# Changing a nanobody's contacts with a DUF4258 protein

The surface this nanobody covers is a patch of strands, bordered by a helix and by loops, on a DUF4258 domain-containing protein from Hydrogenophilales. All structures and binding effects described here are computed, and none is measured.

Target sequence: MIGRDMAKSSKKQIEQQIRERALNTANILLTDHARKRMRERRITLAVVYDVLRKGILVREPEPGLRHEALECRMERYVEGRDIAVVVAFEMDTTGLPVITVMDI

Starting nanobody: QVQLQESGGGLVQPGGSLRLSCAASGSTISEYIMGWYRQAPGKQREPVAISTTSGDTNYAEPVKGRFTISRDNAQNKVYLQMNSLKPEDTAVYYCWLFDERPSLTSWGQGTQVTVSS

Structure prediction before any mutation:
Amino acid sequence: MIGRDMAKSSKKQIEQQIRERALNTANILLTDHARKRMRERRITLAVVYDVLRKGILVREPEPGLRHEALECRMERYVEGRDIAVVVAFEMDTTGLPVITVMDI
Amino acid sequence: QVQLQESGGGLVQPGGSLRLSCAASGSTISEYIMGWYRQAPGKQREPVAISTTSGDTNYAEPVKGRFTISRDNAQNKVYLQMNSLKPEDTAVYYCWLFDERPSLTSWGQGTQVTVSS
């Protein structure tokens, strides 16, 4: 039970940090892949901001290489669509590289 | 794996200019997103300027129009030209590399920039 309770706290803390960082657009770092997906799916930057600021972290983040970044999936229903945005998250920096976006 | 080494920091008066340089080894920078972050005392490390592999750039609002990121792929270097420097720009500046697959980051050791009368 303790492990699951701590995992929920960590997930909630990460979600809150993503939302707070996303208030500053300089922290939202679009990759070329994410831009391509945004064009393909007609997902605007405003929608990406909305998902990151107001969305929900929907599963346990997975460690990246050497635990330097976690891949975090934020989801929100926006403008009639269920949208997911995946970011790389690090505790020691404010930057959020956007790895990809998708319709759910 | 990829190693990053910054240089070019120092003490400069308000209104002055500095050019930071980042030499990369272990891989070519053309395959990666490159950027500069900075960390002021008591603050988290924050993005300043980003250059994507396609050549798109992005800047933090406080530095737009004053800072320019550029690449020299032949020499495997990234630069940050910093003009019209303000005391608020005082920070340790870090070169940063991001590989989208597999979400790998690499950091330089940092170079101090101090803007003071």

Each variant is made from and compared with the reference, the best design so far, which at first is the starting nanobody. Residues belong to the binder unless assigned to the target.

## D56W and W96V

What happens when D56, salt-bridged to target R35, becomes tryptophan, and W96, lying against target L29 and P97, becomes valine?

Predicted affinity decreases sharply. W56 touches target L30 and R35, but V96 finds no lasting partner, and the binder shifts, losing its Y37 contacts. Valine may be too small to replace the ring at 96.

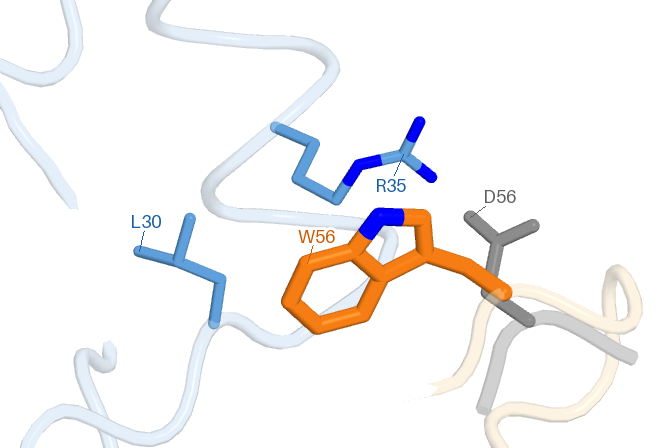
D56W beside target L30 and R35, with the old side chain gray, the new one orange and target residues blue. The close-ups each come from a single predicted structure, whose polar contacts are dashed; the description keeps to bonds found in a majority of the models.

## T52V and F98V

T52 hydrogen-bonds to target D32, and F98 rests on target A88 and P97. How does valine at both positions fare?

Predicted binding is far weaker. The binder cannot be placed reliably, so its contacts are unknown. Losing either the hydroxyl or the aromatic ring could be responsible.

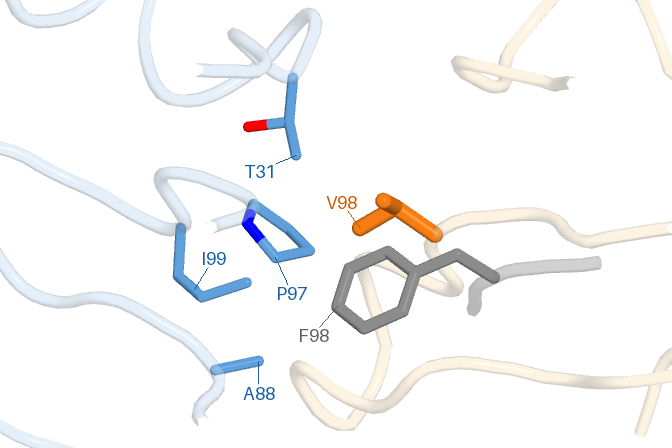
F98V with target T31, A88, P97 and I99.

## T52A, D56E and F98M

What if T52A alters a partner of target D32, D56E lengthens the acid facing target R35, and F98M replaces the ring on target A88 and P97?

The variant is predicted to bind much more weakly. E56 keeps the salt bridge, but A52 only grazes target D32, M98 retains just target P97, and the binder moves. Poorer fit at 52 or 98 is a plausible cause.

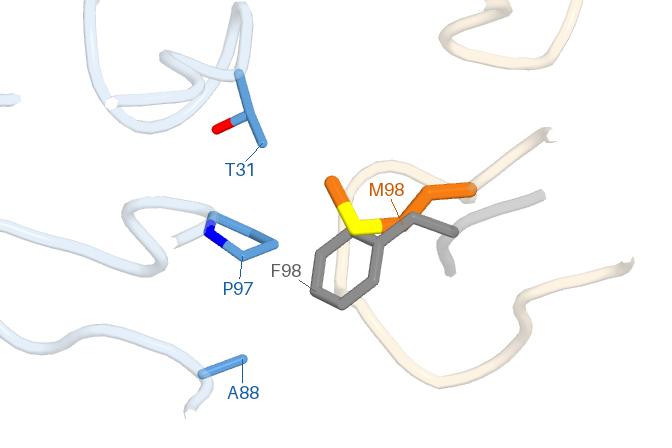
F98M with target T31, A88 and P97.

## E100L and S103H

In CDR3, E100 hydrogen-bonds to target T31, and S103 to target E71. What do leucine and histidine do in their places?

Predicted affinity decreases. L100 touches target T31, H33 and I99, and H103 still bonds to target E71, but T105 loses its bond to target E90. The bulkier histidine may disturb the loop.

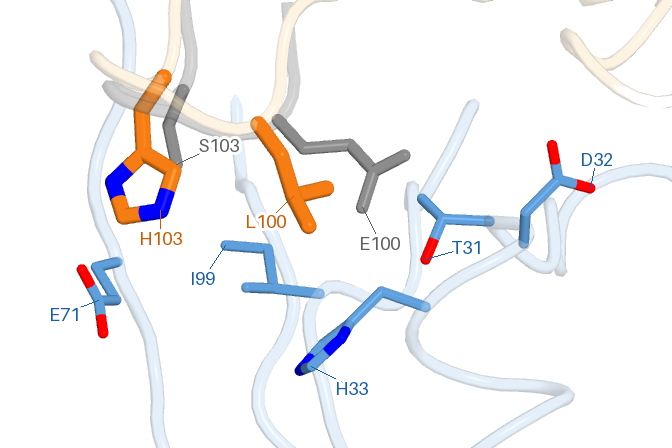
S103H and E100L with target T31, D32, H33, E71 and I99.

## S54D and T105S

How does the design respond when S54, hydrogen-bonded to target D32, becomes aspartate, and T105, bonded to target E90, becomes serine?

Predicted binding is about the same, and the reference stays. D54 forms a salt bridge with target R35, perhaps offsetting repulsion from target D32 and the hydrogen bonds lost at 52 and 54. S105 hardly reaches target E90.

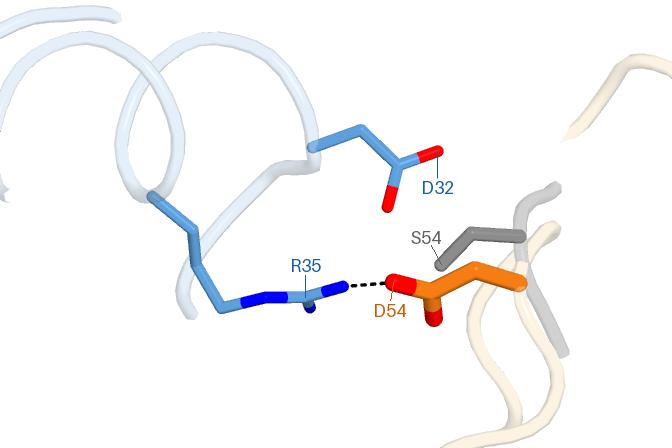
S54D with target D32 and R35.

## S103R and T105L

S103 and T105 hydrogen-bond to target E71 and E90, respectively. What follows from S103R and T105L?

The pair is computed to be unfavorable, although R103 makes a salt bridge with target E71. L105 lies against target E68 and E90, and covering these acids without a hydrogen bond may cost more than the bridge returns.

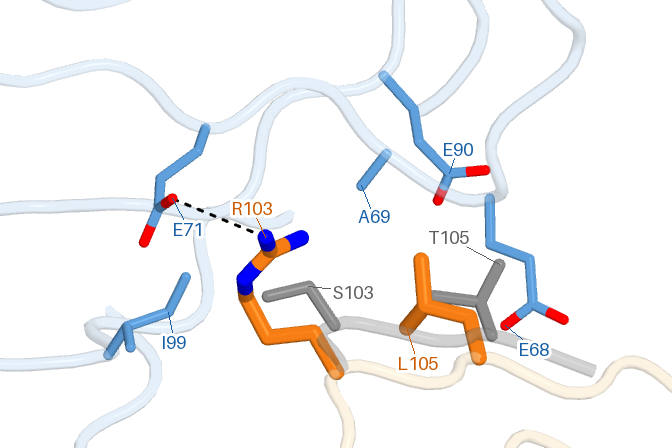
S103R and T105L with target E68, A69, E71, E90 and I99.

## E100I and T105S

What if E100, bonded to target T31, becomes isoleucine, while T105, bonded to target E90, becomes serine?

Predicted affinity increases, and this variant becomes the reference. I100 contacts target T31, H33 and I99, F98 also reaches target I99, and S105 keeps the hydrogen bond. A nonpolar residue at 100 probably suits this patch. Leucine makes similar contacts, so its earlier result may reflect its shape or the accompanying S103H.

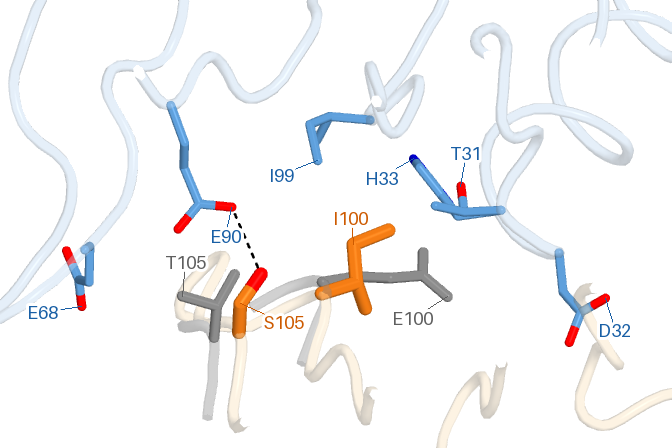
E100I and T105S with target T31, H33, E90 and I99.

## T52I, D56N and F98H

T52 bonds to target D32, D56 pairs with target R35, and F98 covers target A88, P97 and I99. How do isoleucine, asparagine and histidine compare?

They are predicted to diminish binding greatly, and no dependable arrangement of the complex emerges. Crowding at 52, lost charge at 56 or a polar ring on nonpolar surface could each contribute.

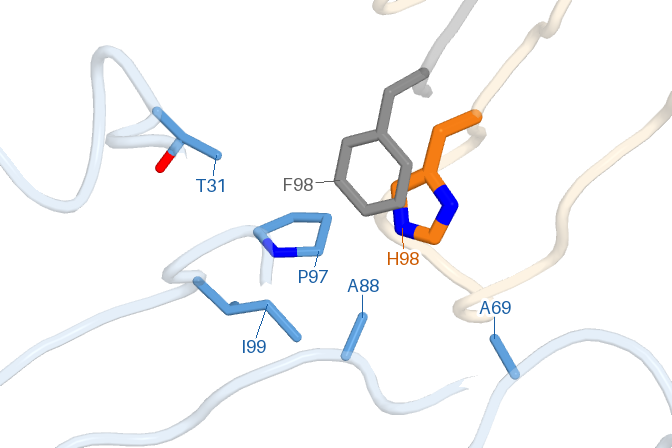
F98H with target T31, A69, A88, P97 and I99.

## I33H, S103H and L104H

I33 touches target T31, S103 bonds to target E71, and L104 leans on target H67 and E68. What does histidine at all three do?

Predicted binding is weaker. The binder's H33 bonds to the backbone of target D32 and H103 keeps its bond, but H104 only brushes target H67. Lost packing at 104 or bulk at 103 may outweigh the gain.

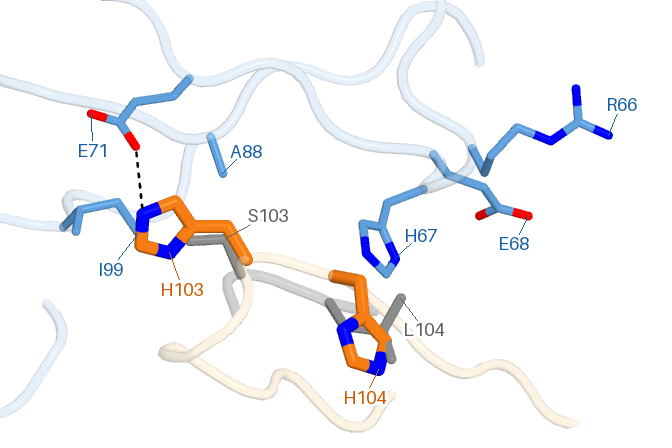
S103H and L104H with target H67, E68, E71 and I99.

## T53S and I100V

What comes of trimming T53, bonded to target D32, to serine, and I100, against target T31, H33 and I99, to valine?

Predicted affinity is essentially unchanged, so the reference stays. S53 still bonds to target D32, while V100 keeps only target T31. The extra methyl groups appear dispensable.

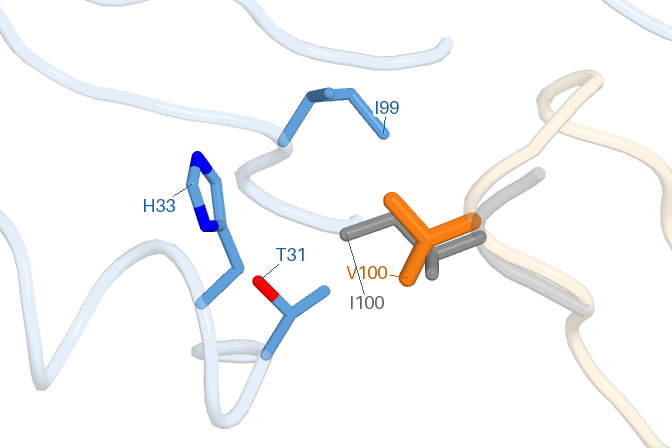
I100V with target T31, H33 and I99.

## T53S and D56F

What if T53, the partner of target D32, again becomes serine, while D56, salt-bridged to target R35, becomes phenylalanine?

This pair is predicted to boost binding, and both changes enter the reference. S53 bonds to target D32 and F56 lies against target R35, though I100 leaves target H33. Packing on arginine, without an acid near target D32, may be worth more than the salt bridge.

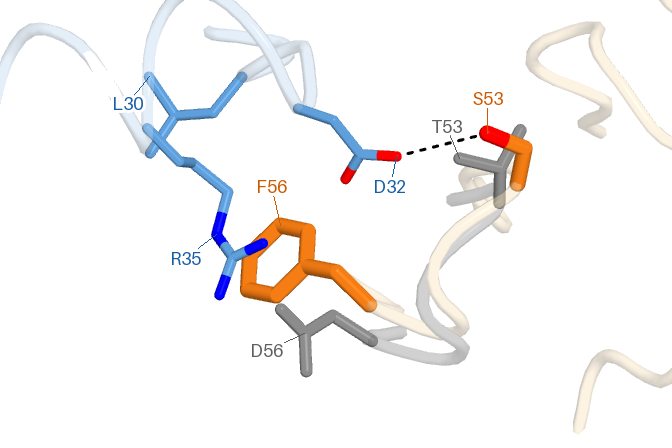
D56F and T53S with target L30, D32 and R35.

## N58I, P102Q and S103I

N58 and P102 only skim target I28 and E68, respectively, while S103 bonds to target E71 and the backbone of target A69. How do N58I, P102Q and S103I fare?

The variant is predicted to bind more tightly and becomes the reference. I58 meets target L29, Q102 bonds backbone to backbone with target L65, and I103 contacts target G64 and I99. L104 trades target E68 for target R66. Added nonpolar packing probably helps, though no single change can be credited.

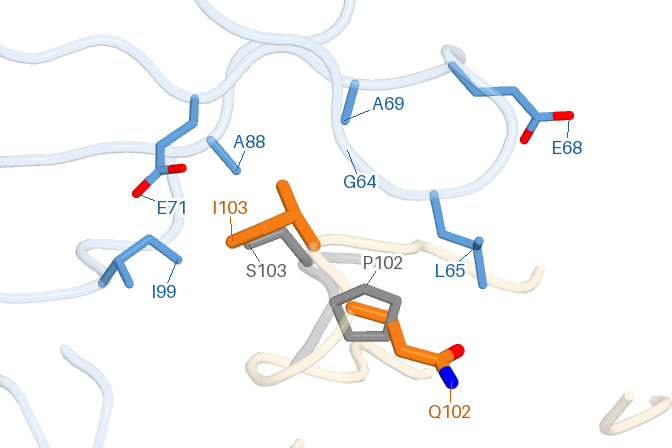
S103I and P102Q with target G64, L65, E68, A69, E71 and I99.

## S53R and L104N

What happens when S53, bonded to target D32, becomes arginine, and L104, resting on target R66, becomes asparagine?

Predicted affinity decreases steeply. Neither new residue holds a stable contact, and the binder shifts, parting Q102 from target L65. Arginine may be too long despite its complementary charge, or the loop may depend on leucine's packing.

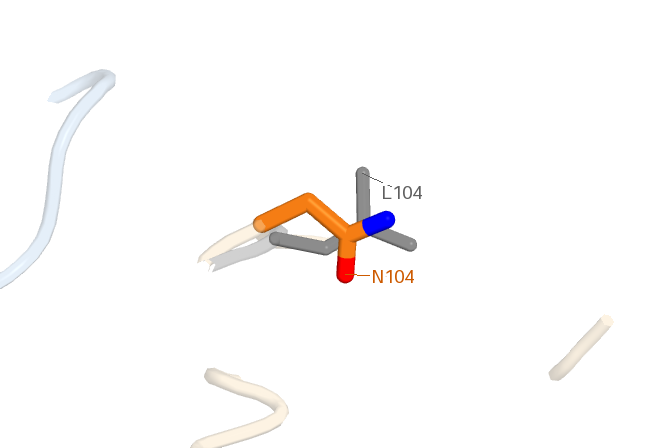
L104N, with the reference overlaid on the variant.

## T52L, F56N and L104P

T52 bonds to target D32, while F56 and L104 lie against target R35 and R66. What do leucine, asparagine and proline bring?

The combination is computed to be highly unfavorable. The binder's position is too uncertain to assign contacts. Leucine might crowd target D32, asparagine offers less packing surface, and proline could distort CDR3.

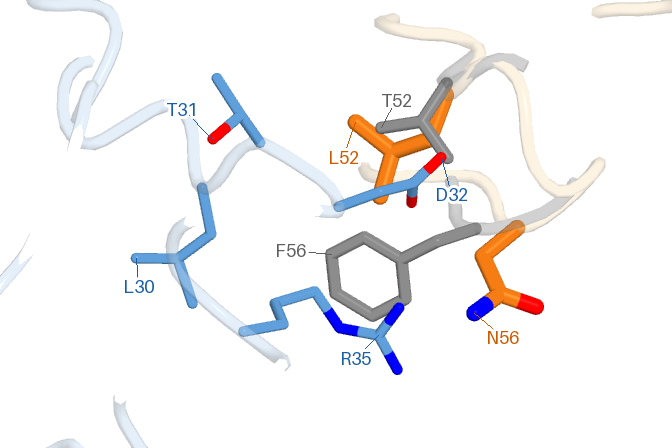
T52L and F56N, overlaid on the reference complex, with target L30, T31, D32 and R35.

## F56V and I100M

F56 covers target R35, and I100 touches target T31 and I99. How do valine and methionine compare?

Predicted binding holds about level, and the reference is kept. V56 still touches target R35, and M100 adds target H33. Both positions seem to accept nonpolar side chains of different shapes.

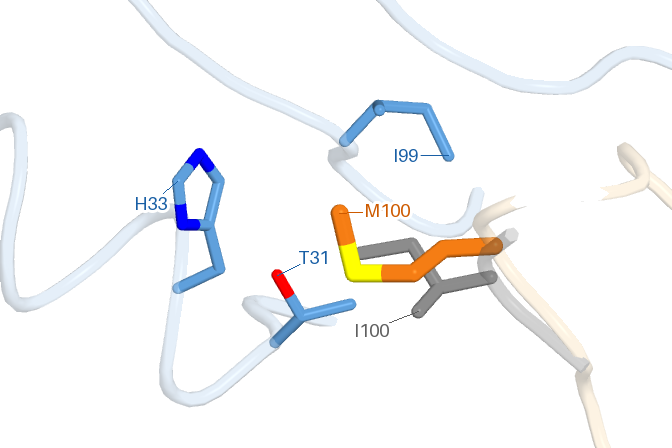
I100M with target T31, H33 and I99.

## S54V and I103T

What if S54, bonded to target D32 through backbone and side chain, becomes valine, and I103, on target G64 and I99, becomes threonine?

Predicted binding is much weaker. V54 touches target D32 without hydrogen bonds, and T103 bonds to target E71 but leaves target I99. Covering an acid with a nonpolar group is a likely cost, perhaps compounded by the altered packing at 103.

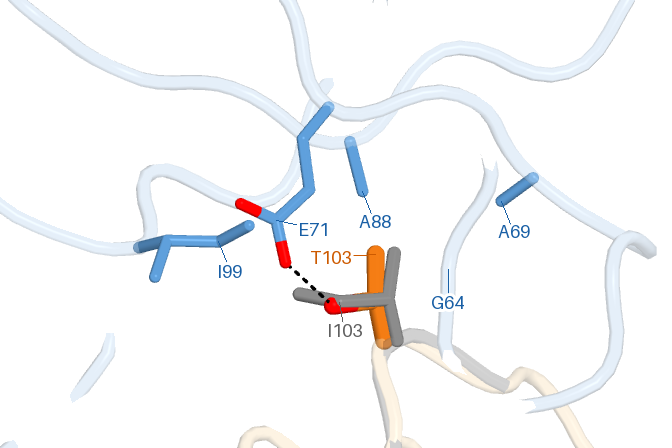
I103T with target G64, A69, E71, A88 and I99.

## S54R and L104M

S54 bonds to target D32, and L104 contacts target R66. What results from arginine at 54 and methionine at 104?

These changes are predicted to diminish binding severely. No trustworthy placement is found, so contacts cannot explain the result. Arginine might not fit, or might be repelled by target R35.

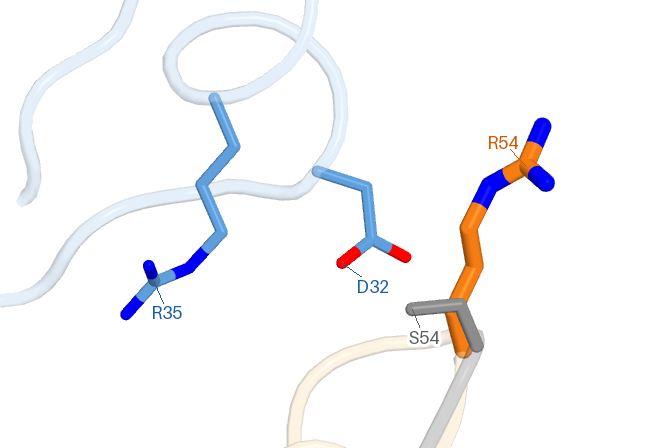
S54R with target D32 and R35.

## What this target wants from a binder

The best design carries T53S, D56F, N58I, E100I, P102Q, S103I and T105S. Its predicted binding is far stronger than the starting nanobody's, and its interface is modelled with confidence.

Final sequence: QVQLQESGGGLVQPGGSLRLSCAASGSTISEYIMGWYRQAPGKQREPVAISTSSGFTIYAEPVKGRFTISRDNAQNKVYLQMNSLKPEDTAVYYCWLFDIRQILSSWGQGTQVTVSS

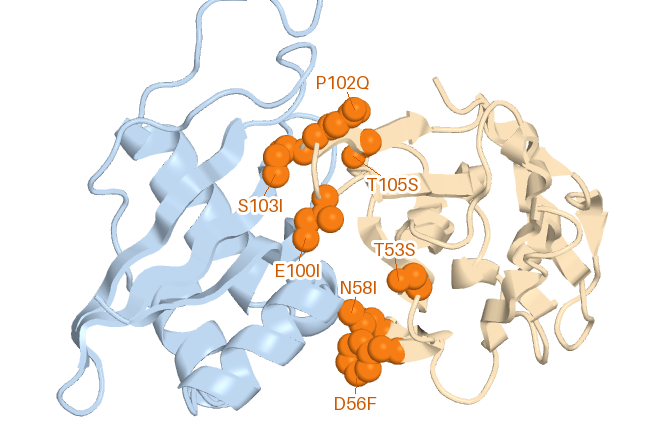
The final complex, with the target pale blue, the binder pale orange and changed side chains as orange spheres.

The predictions favor nonpolar cover for target L29, A88, P97 and I99, supplied by the aromatic W96 and F98 and by isoleucines at 50, 58, 100 and 103. Around target D32 they favor small hydroxyl-bearing side chains at 52, 53 and 54, although aspartate at 54 appears tolerated. Position 56 seems to suit phenylalanine or valine against target R35.

Along the target's loops, Q102 pairs with the backbone of target L65, L104 rests on target R66, and S105 bonds to target E90. Framework residues Y37, Q44, R45, P47 and W107 cover the target's M91 to G95 loop, but no variant tests them.

The predictions disfavor variants that replace T52, W96 or F98, or that put arginine at 53 or 54, valine at 54, or histidine or arginine at 103. Every replacement of L104 also accompanies weaker predicted binding. Because all changes come in groups, these preferences for individual positions remain inferences.